Biochemist: The site on our target, a gamma-glutamylcyclotransferase family protein from Rhabditida, is a patch of strands and loops where greasy side chains lie among charged ones. How does a nanobody cover the first kind without stranding the second away from water?

The target sequence is: MENNIYVFVYGTLKKNEPNNHVISDTKTGCHEFISSAKTIPKYTLVVGTKFNIPFCLEIKNKGNQIVGEVYKIDSKKLEVLDELEGYPKFYTRKLIDVICEDGNILKAWIYLLPKYGDEFLKEVSEEMICYSSKGSHGREYVTRSQREERDRNYRLRENPLYYVGLGQDV

The starting nanobody is: QVQLVESGGGLVQAGGSLRLSCAASGSISDNYVMGWYRQAPGKERELVAAIVLETGNTYYADSVKGRFTISRDNAKNTVYLQMNSLKPEDTAVYYCAAKDSVTNQIYWGQGTQVTVSS

Structural biologist: At the outset it has no reliable placement on the target. All the structures and outcomes we discuss are computed predictions about the interface, not measurements. Numbering runs sequentially along each chain, with no antibody scheme.

Biochemist: What does N57D/S101L do, in the binder's CDR2 and CDR3?

Structural biologist: It scores below the start. Neither version docks convincingly, so contacts cannot explain the difference, and the start remains the current lead.

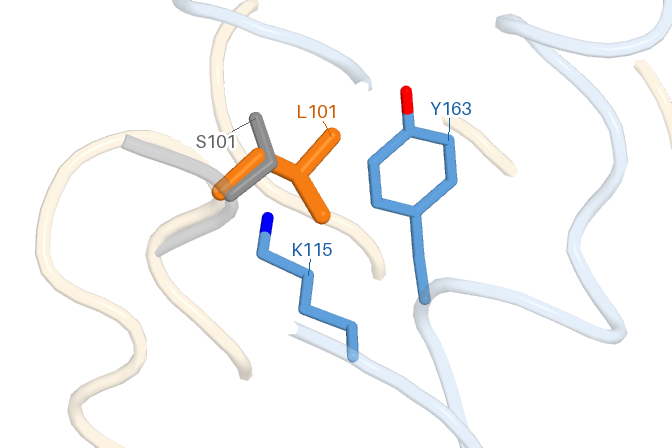
S101L, with the old binder laid onto the new pose, shows the old side chain in gray, the new one in orange and target Lys115 and Tyr163 in blue. In every panel, a dashed line is a polar contact in that particular model; a bond that most other predictions lack is treated as absent in the text.

Biochemist: And Y59F/T103K/N104Q?

Structural biologist: That is expected to help, and it becomes the current lead. A credible pose appears, with Phe59 in CDR2 resting on target Ile99. Shedding the hydroxyl may suit that nonpolar neighbor, though three edits share the credit. In CDR3, Lys103 finds no lasting partner, and Gln104 only grazes target Tyr6, Ile105 and Leu106.

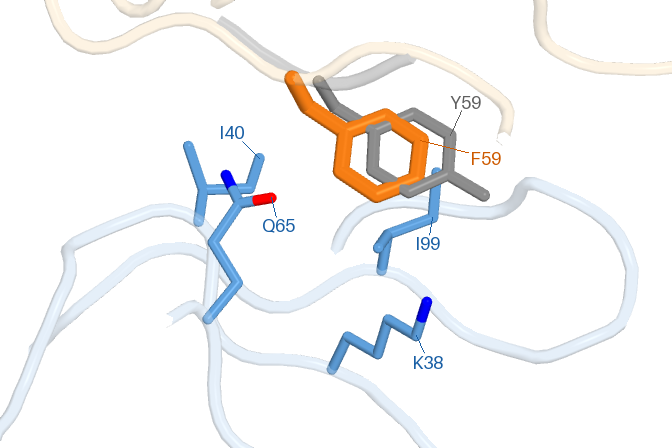
Y59F is shown with target Lys38, Ile40, Gln65 and Ile99.

Biochemist: How about V33W/E54D?

Structural biologist: It scores far below the current lead. Val33 in CDR1 sits against target Ile105, and Glu54 in CDR2 just reaches target Lys107. With a bulky indole and a shorter acid, the pose becomes uncertain. Crowding is plausible, but either edit could be responsible.

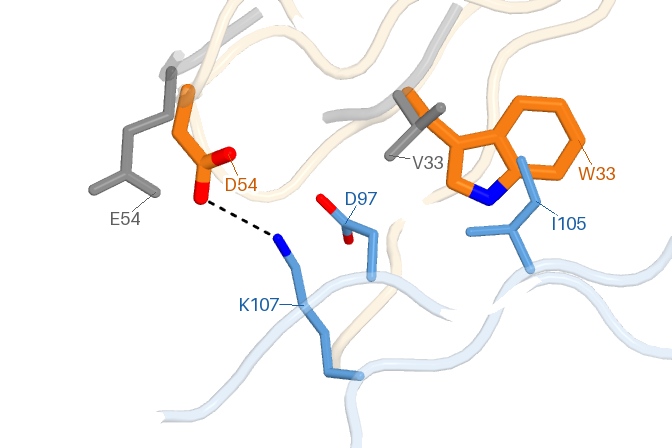
V33W/E54D is shown with target Asp97, Ile105 and Lys107.

Biochemist: What about D100N/S101V in CDR3?

Structural biologist: This design is expected to be a stronger binder, so both edits carry forward. Binder Ser101 hydrogen-bonds to target Asp97 and leans on Lys107. Valine gives up that bond but packs against both Ile105 and Lys107, suggesting that nonpolar contact is worth more here. Position 100 has no steady contact either way, although removing its charge could contribute.

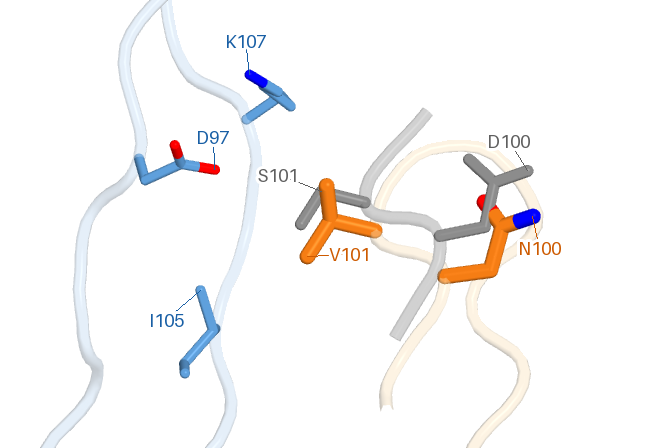
D100N/S101V is shown with target Asp97, Ile105 and Lys107.

Biochemist: Suppose we add S29N/V52I/V101L.

Structural biologist: The combination is expected to reduce affinity. Binder Leu101 keeps target Ile105 but loses Lys107, and framework Tyr37 loses its hydrogen bond to the backbone of target Gly103. In CDR2, Ile52 touches target Ile40 and Asp97 just as valine does, while position 29 in CDR1 stays out of contact.

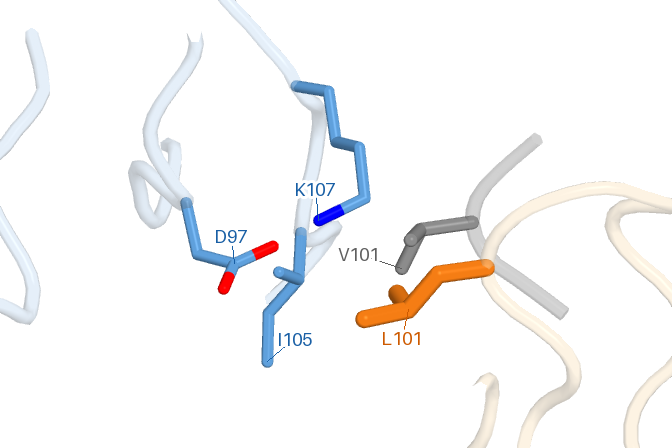
V101L is shown with target Asp97, Ile105 and Lys107.

Biochemist: And V52I alone?

Structural biologist: It scores below the current lead. Binder position 52 keeps its partners and Phe59 picks up target Ile40, but the bond from binder Tyr37 to target Gly103 again disappears. I infer that one extra carbon nudges the binder enough to disturb a contact elsewhere.

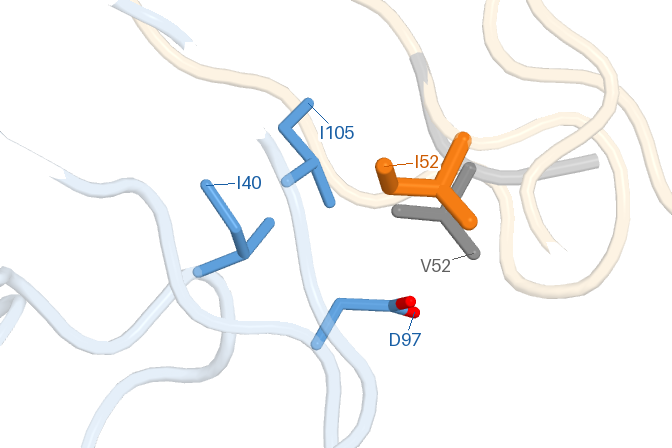
V52I is shown with target Ile40, Asp97 and Ile105.

Biochemist: How does N57P/V101F fare?

Structural biologist: It is expected to be a much weaker binder, with no dependable pose. In the current lead, Asn57 brushes target Ile40 and Pro41, and Val101 lies against Ile105 and Lys107. Proline could strain CDR2, or the ring could overfill valine's place; this design cannot separate the two.

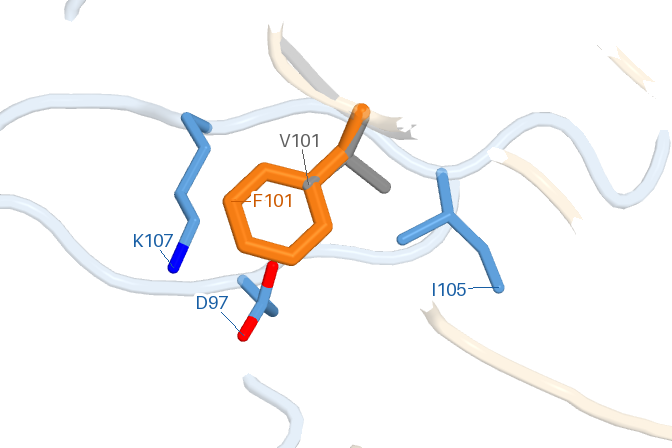
V101F, laid onto the earlier design's pose, is shown with target Asp97, Ile105 and Lys107.

Biochemist: What happens with V33I/E54Y?

Structural biologist: That pair is expected to hurt badly, and the docking becomes unreliable. Binder Glu54 forms a salt bridge with target Lys107 in the current lead, which neutral tyrosine cannot replace. Isoleucine also adds bulk where Val33 already meets target Ile105, so both edits are suspects.

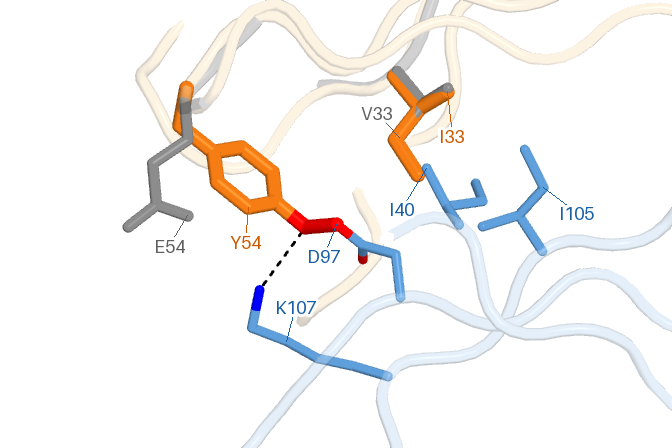
V33I/E54Y is shown with target Ile40, Asp97, Ile105 and Lys107.

Biochemist: And S29N/N57D?

Structural biologist: These edits are expected to enhance affinity, giving a new current lead. Their own contacts do not say why: binder Asn29 has no steady partner, and Asp57 skims target Ile40 and Pro41 as asparagine does. The new packing is elsewhere, with binder Tyr37 on target Gly103, binder Phe59 on target Lys38, and binder Lys99 on target Ile105. The whole binder may be seated more closely.

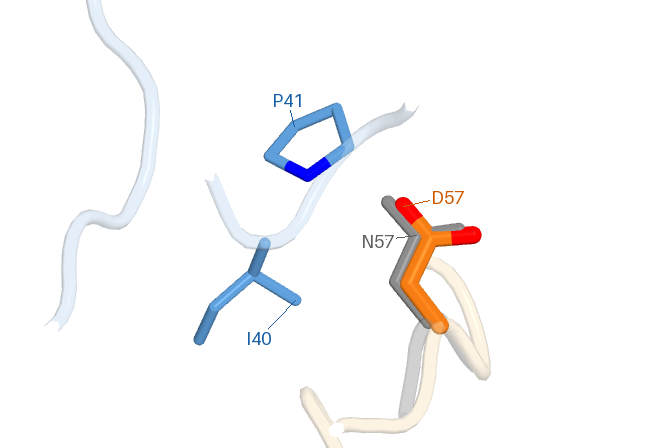
N57D is shown with target Ile40 and Pro41.

Biochemist: What if CDR2 takes V52A/F59L?

Structural biologist: The design scores far below the current lead and cannot be placed with confidence. Binder Val52 covers target Ile40 and Asp97, while Phe59 spans Lys38 and Ile99. Shrinking both probably removes too much buried surface.

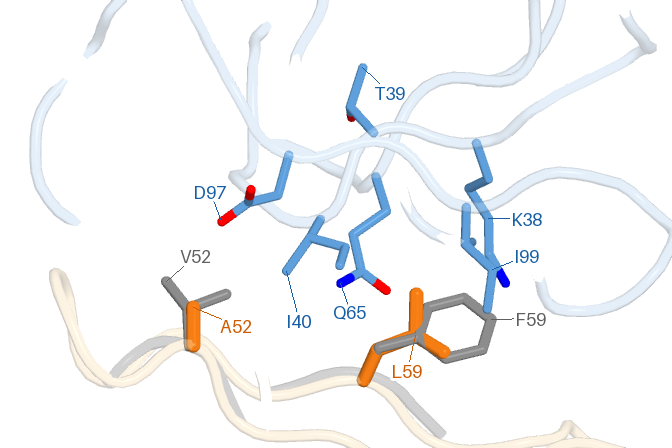
V52A/F59L is shown with target Lys38, Thr39, Ile40, Gln65, Asp97 and Ile99.

Biochemist: And E54L/D57N/F59W, in the same loop?

Structural biologist: A large drop in affinity is expected, with no settled pose. Leucine cannot keep binder Glu54's salt bridge to target Lys107, asparagine removes a second negative charge beside target Ile40 and Pro41, and tryptophan enlarges the ring lying on Lys38 and Ile99. Any of these might matter.

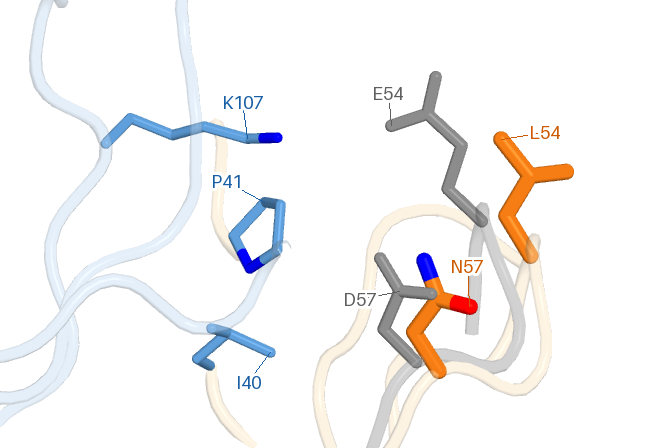
E54L/D57N, laid onto the earlier design's pose, is shown with target Ile40, Pro41 and Lys107.

Biochemist: What does V101Y do by itself?

Structural biologist: It is expected to hurt greatly. Binder Val101 rests on target Lys107, and this single edit leaves no trustworthy pose. Alongside the leucine and phenylalanine designs, it suggests that the position has room only for a compact side chain.

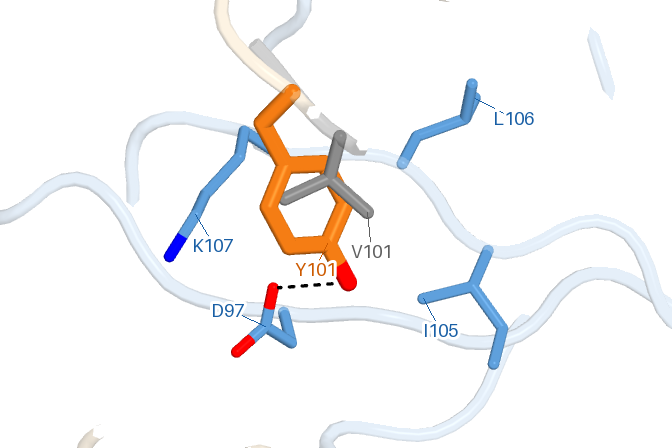
V101Y is shown with target Asp97, Ile105, Leu106 and Lys107.

Biochemist: How about T58M/K99L?

Structural biologist: That design is expected to be a weaker binder. Binder position 58 keeps its hydrogen bond to target Gln65, since that uses its backbone. In CDR3, Leu99 still packs on target Ile105 but cannot make lysine's hydrogen bonds to target Asn104 and the Ile105 backbone, which is the likelier cost. Binder Val101 gains target Leu106, while Phe59 loses target Lys38.

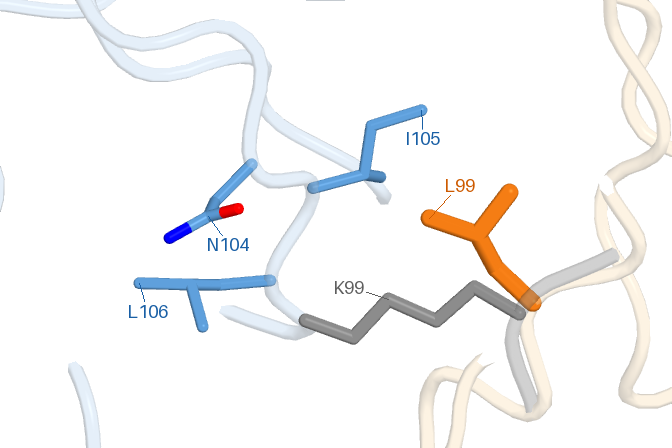
K99L is shown with target Asn104, Ile105 and Leu106.

Biochemist: And A50V in CDR2?

Structural biologist: It scores above the current lead and takes its place. Alanine hardly reaches target Ile105, whereas valine packs against it, apparently filling a nonpolar gap. Binder Phe59 also gains target Ile40 and Gln65, while Val52 lets go of target Asp97.

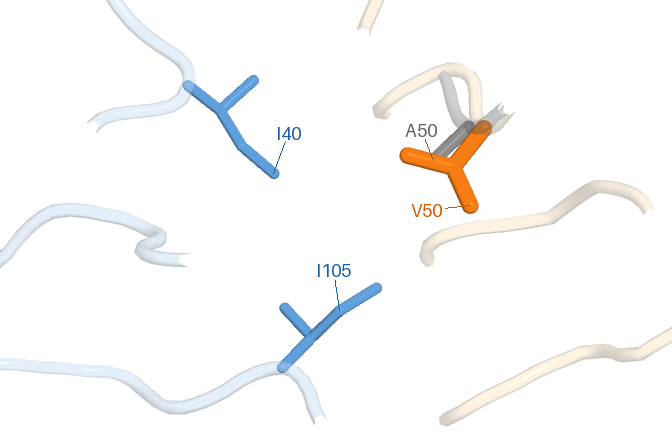
A50V is shown with target Ile40 and Ile105.

Biochemist: What about V52I/E54A/G56S?

Structural biologist: It is expected to reduce affinity sharply. Binder Ile52 adds target Asp97 to its Ile40 contact, Ala54 loses glutamate's light touch on target Lys107, and position 56 has no stable partner before or after. Binder Val101 gains target Leu106, but Phe59 slips off target Ile40 and Gln65. Binder Lys65 also approaches target Lys38, where the two positive charges probably repel.

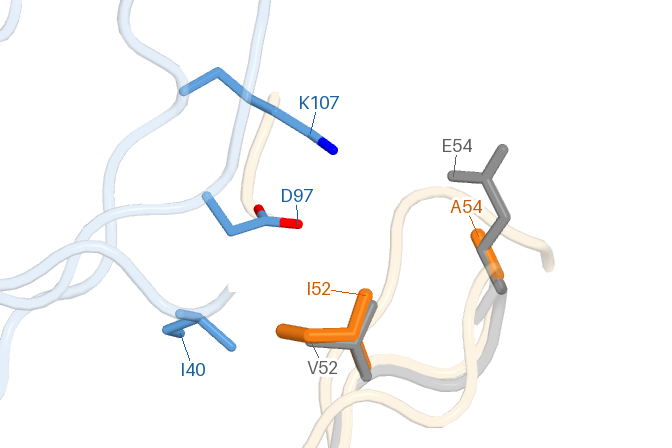
V52I/E54A is shown with target Ile40, Asp97 and Lys107.

Biochemist: And V52I alone, with Val50 in place?

Structural biologist: It is expected to hurt, though less than the triple edit. Binder Ile52 again reaches target Asp97 as well as Ile40, and binder Lys65 again nears target Lys38. Framework Tyr37 and Leu47 both lose their packing on target Gly103. Once more, the extra carbon seems to shift the binder unfavorably.

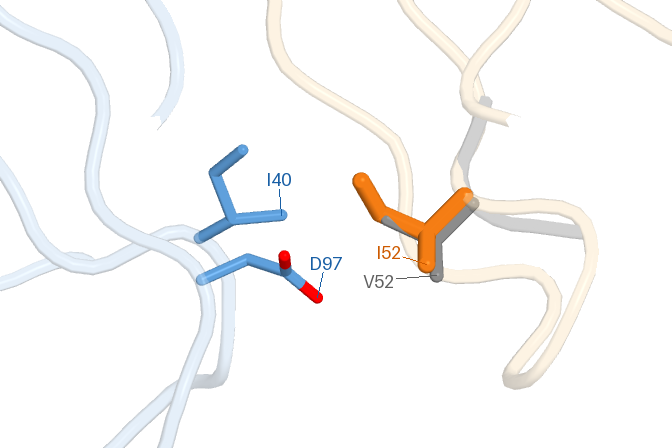
V52I is shown with target Ile40 and Asp97.

Biochemist: Which design comes out best overall?

Structural biologist: The one carrying S29N/A50V/N57D/Y59F/D100N/S101V/T103K/N104Q. It scores far above the start, although its predicted interface is only moderately confident.

Its sequence is: QVQLVESGGGLVQAGGSLRLSCAASGSINDNYVMGWYRQAPGKERELVAVIVLETGDTFYADSVKGRFTISRDNAKNTVYLQMNSLKPEDTAVYYCAAKNVVKQQIYWGQGTQVTVSS

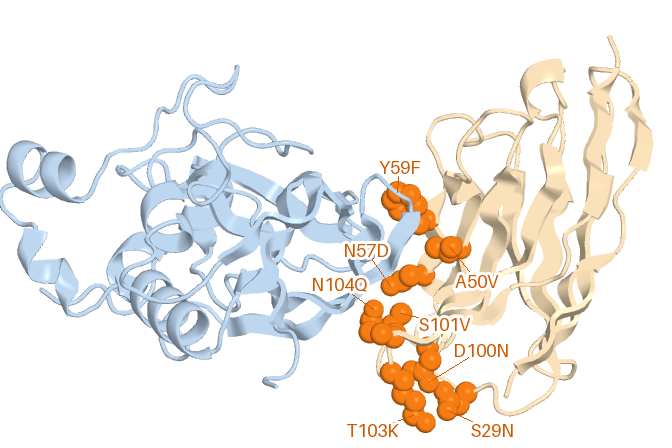
The whole final complex shows the target in pale blue, the binder in pale orange and the side chains that differ from the start as orange spheres.

Biochemist: So what does this target want from a binder?

Structural biologist: The predictions favor compact nonpolar side chains around its isoleucines. Binder Val33, Val50 and Val101 surround target Ile105, with Val101 also meeting Lys107, and binder Val52 covers target Ile40. Phenylalanine suits binder position 59, spanning target Lys38, Ile40, Gln65 and Ile99, while framework Leu47 packs on target Ile99 and Gly103.

They also favor keeping the polar anchors. Binder Lys99 hydrogen-bonds to target Asn104 and the Ile105 backbone, binder Tyr37 to the target Gly103 backbone, and the backbone of binder Thr58 to target Gln65. Framework Asp62 forms a salt bridge with target Lys38. Glutamate at binder position 54 looks worth keeping, though its contact with target Lys107 varies and it is never edited alone.

The clearest things to avoid are isoleucine at binder position 52 and an aromatic ring at 101. On the weaker evidence of combined edits, the predictions also disfavor enlarging binder Val33, replacing Phe59 with leucine or tryptophan, and giving up the amine of Lys99.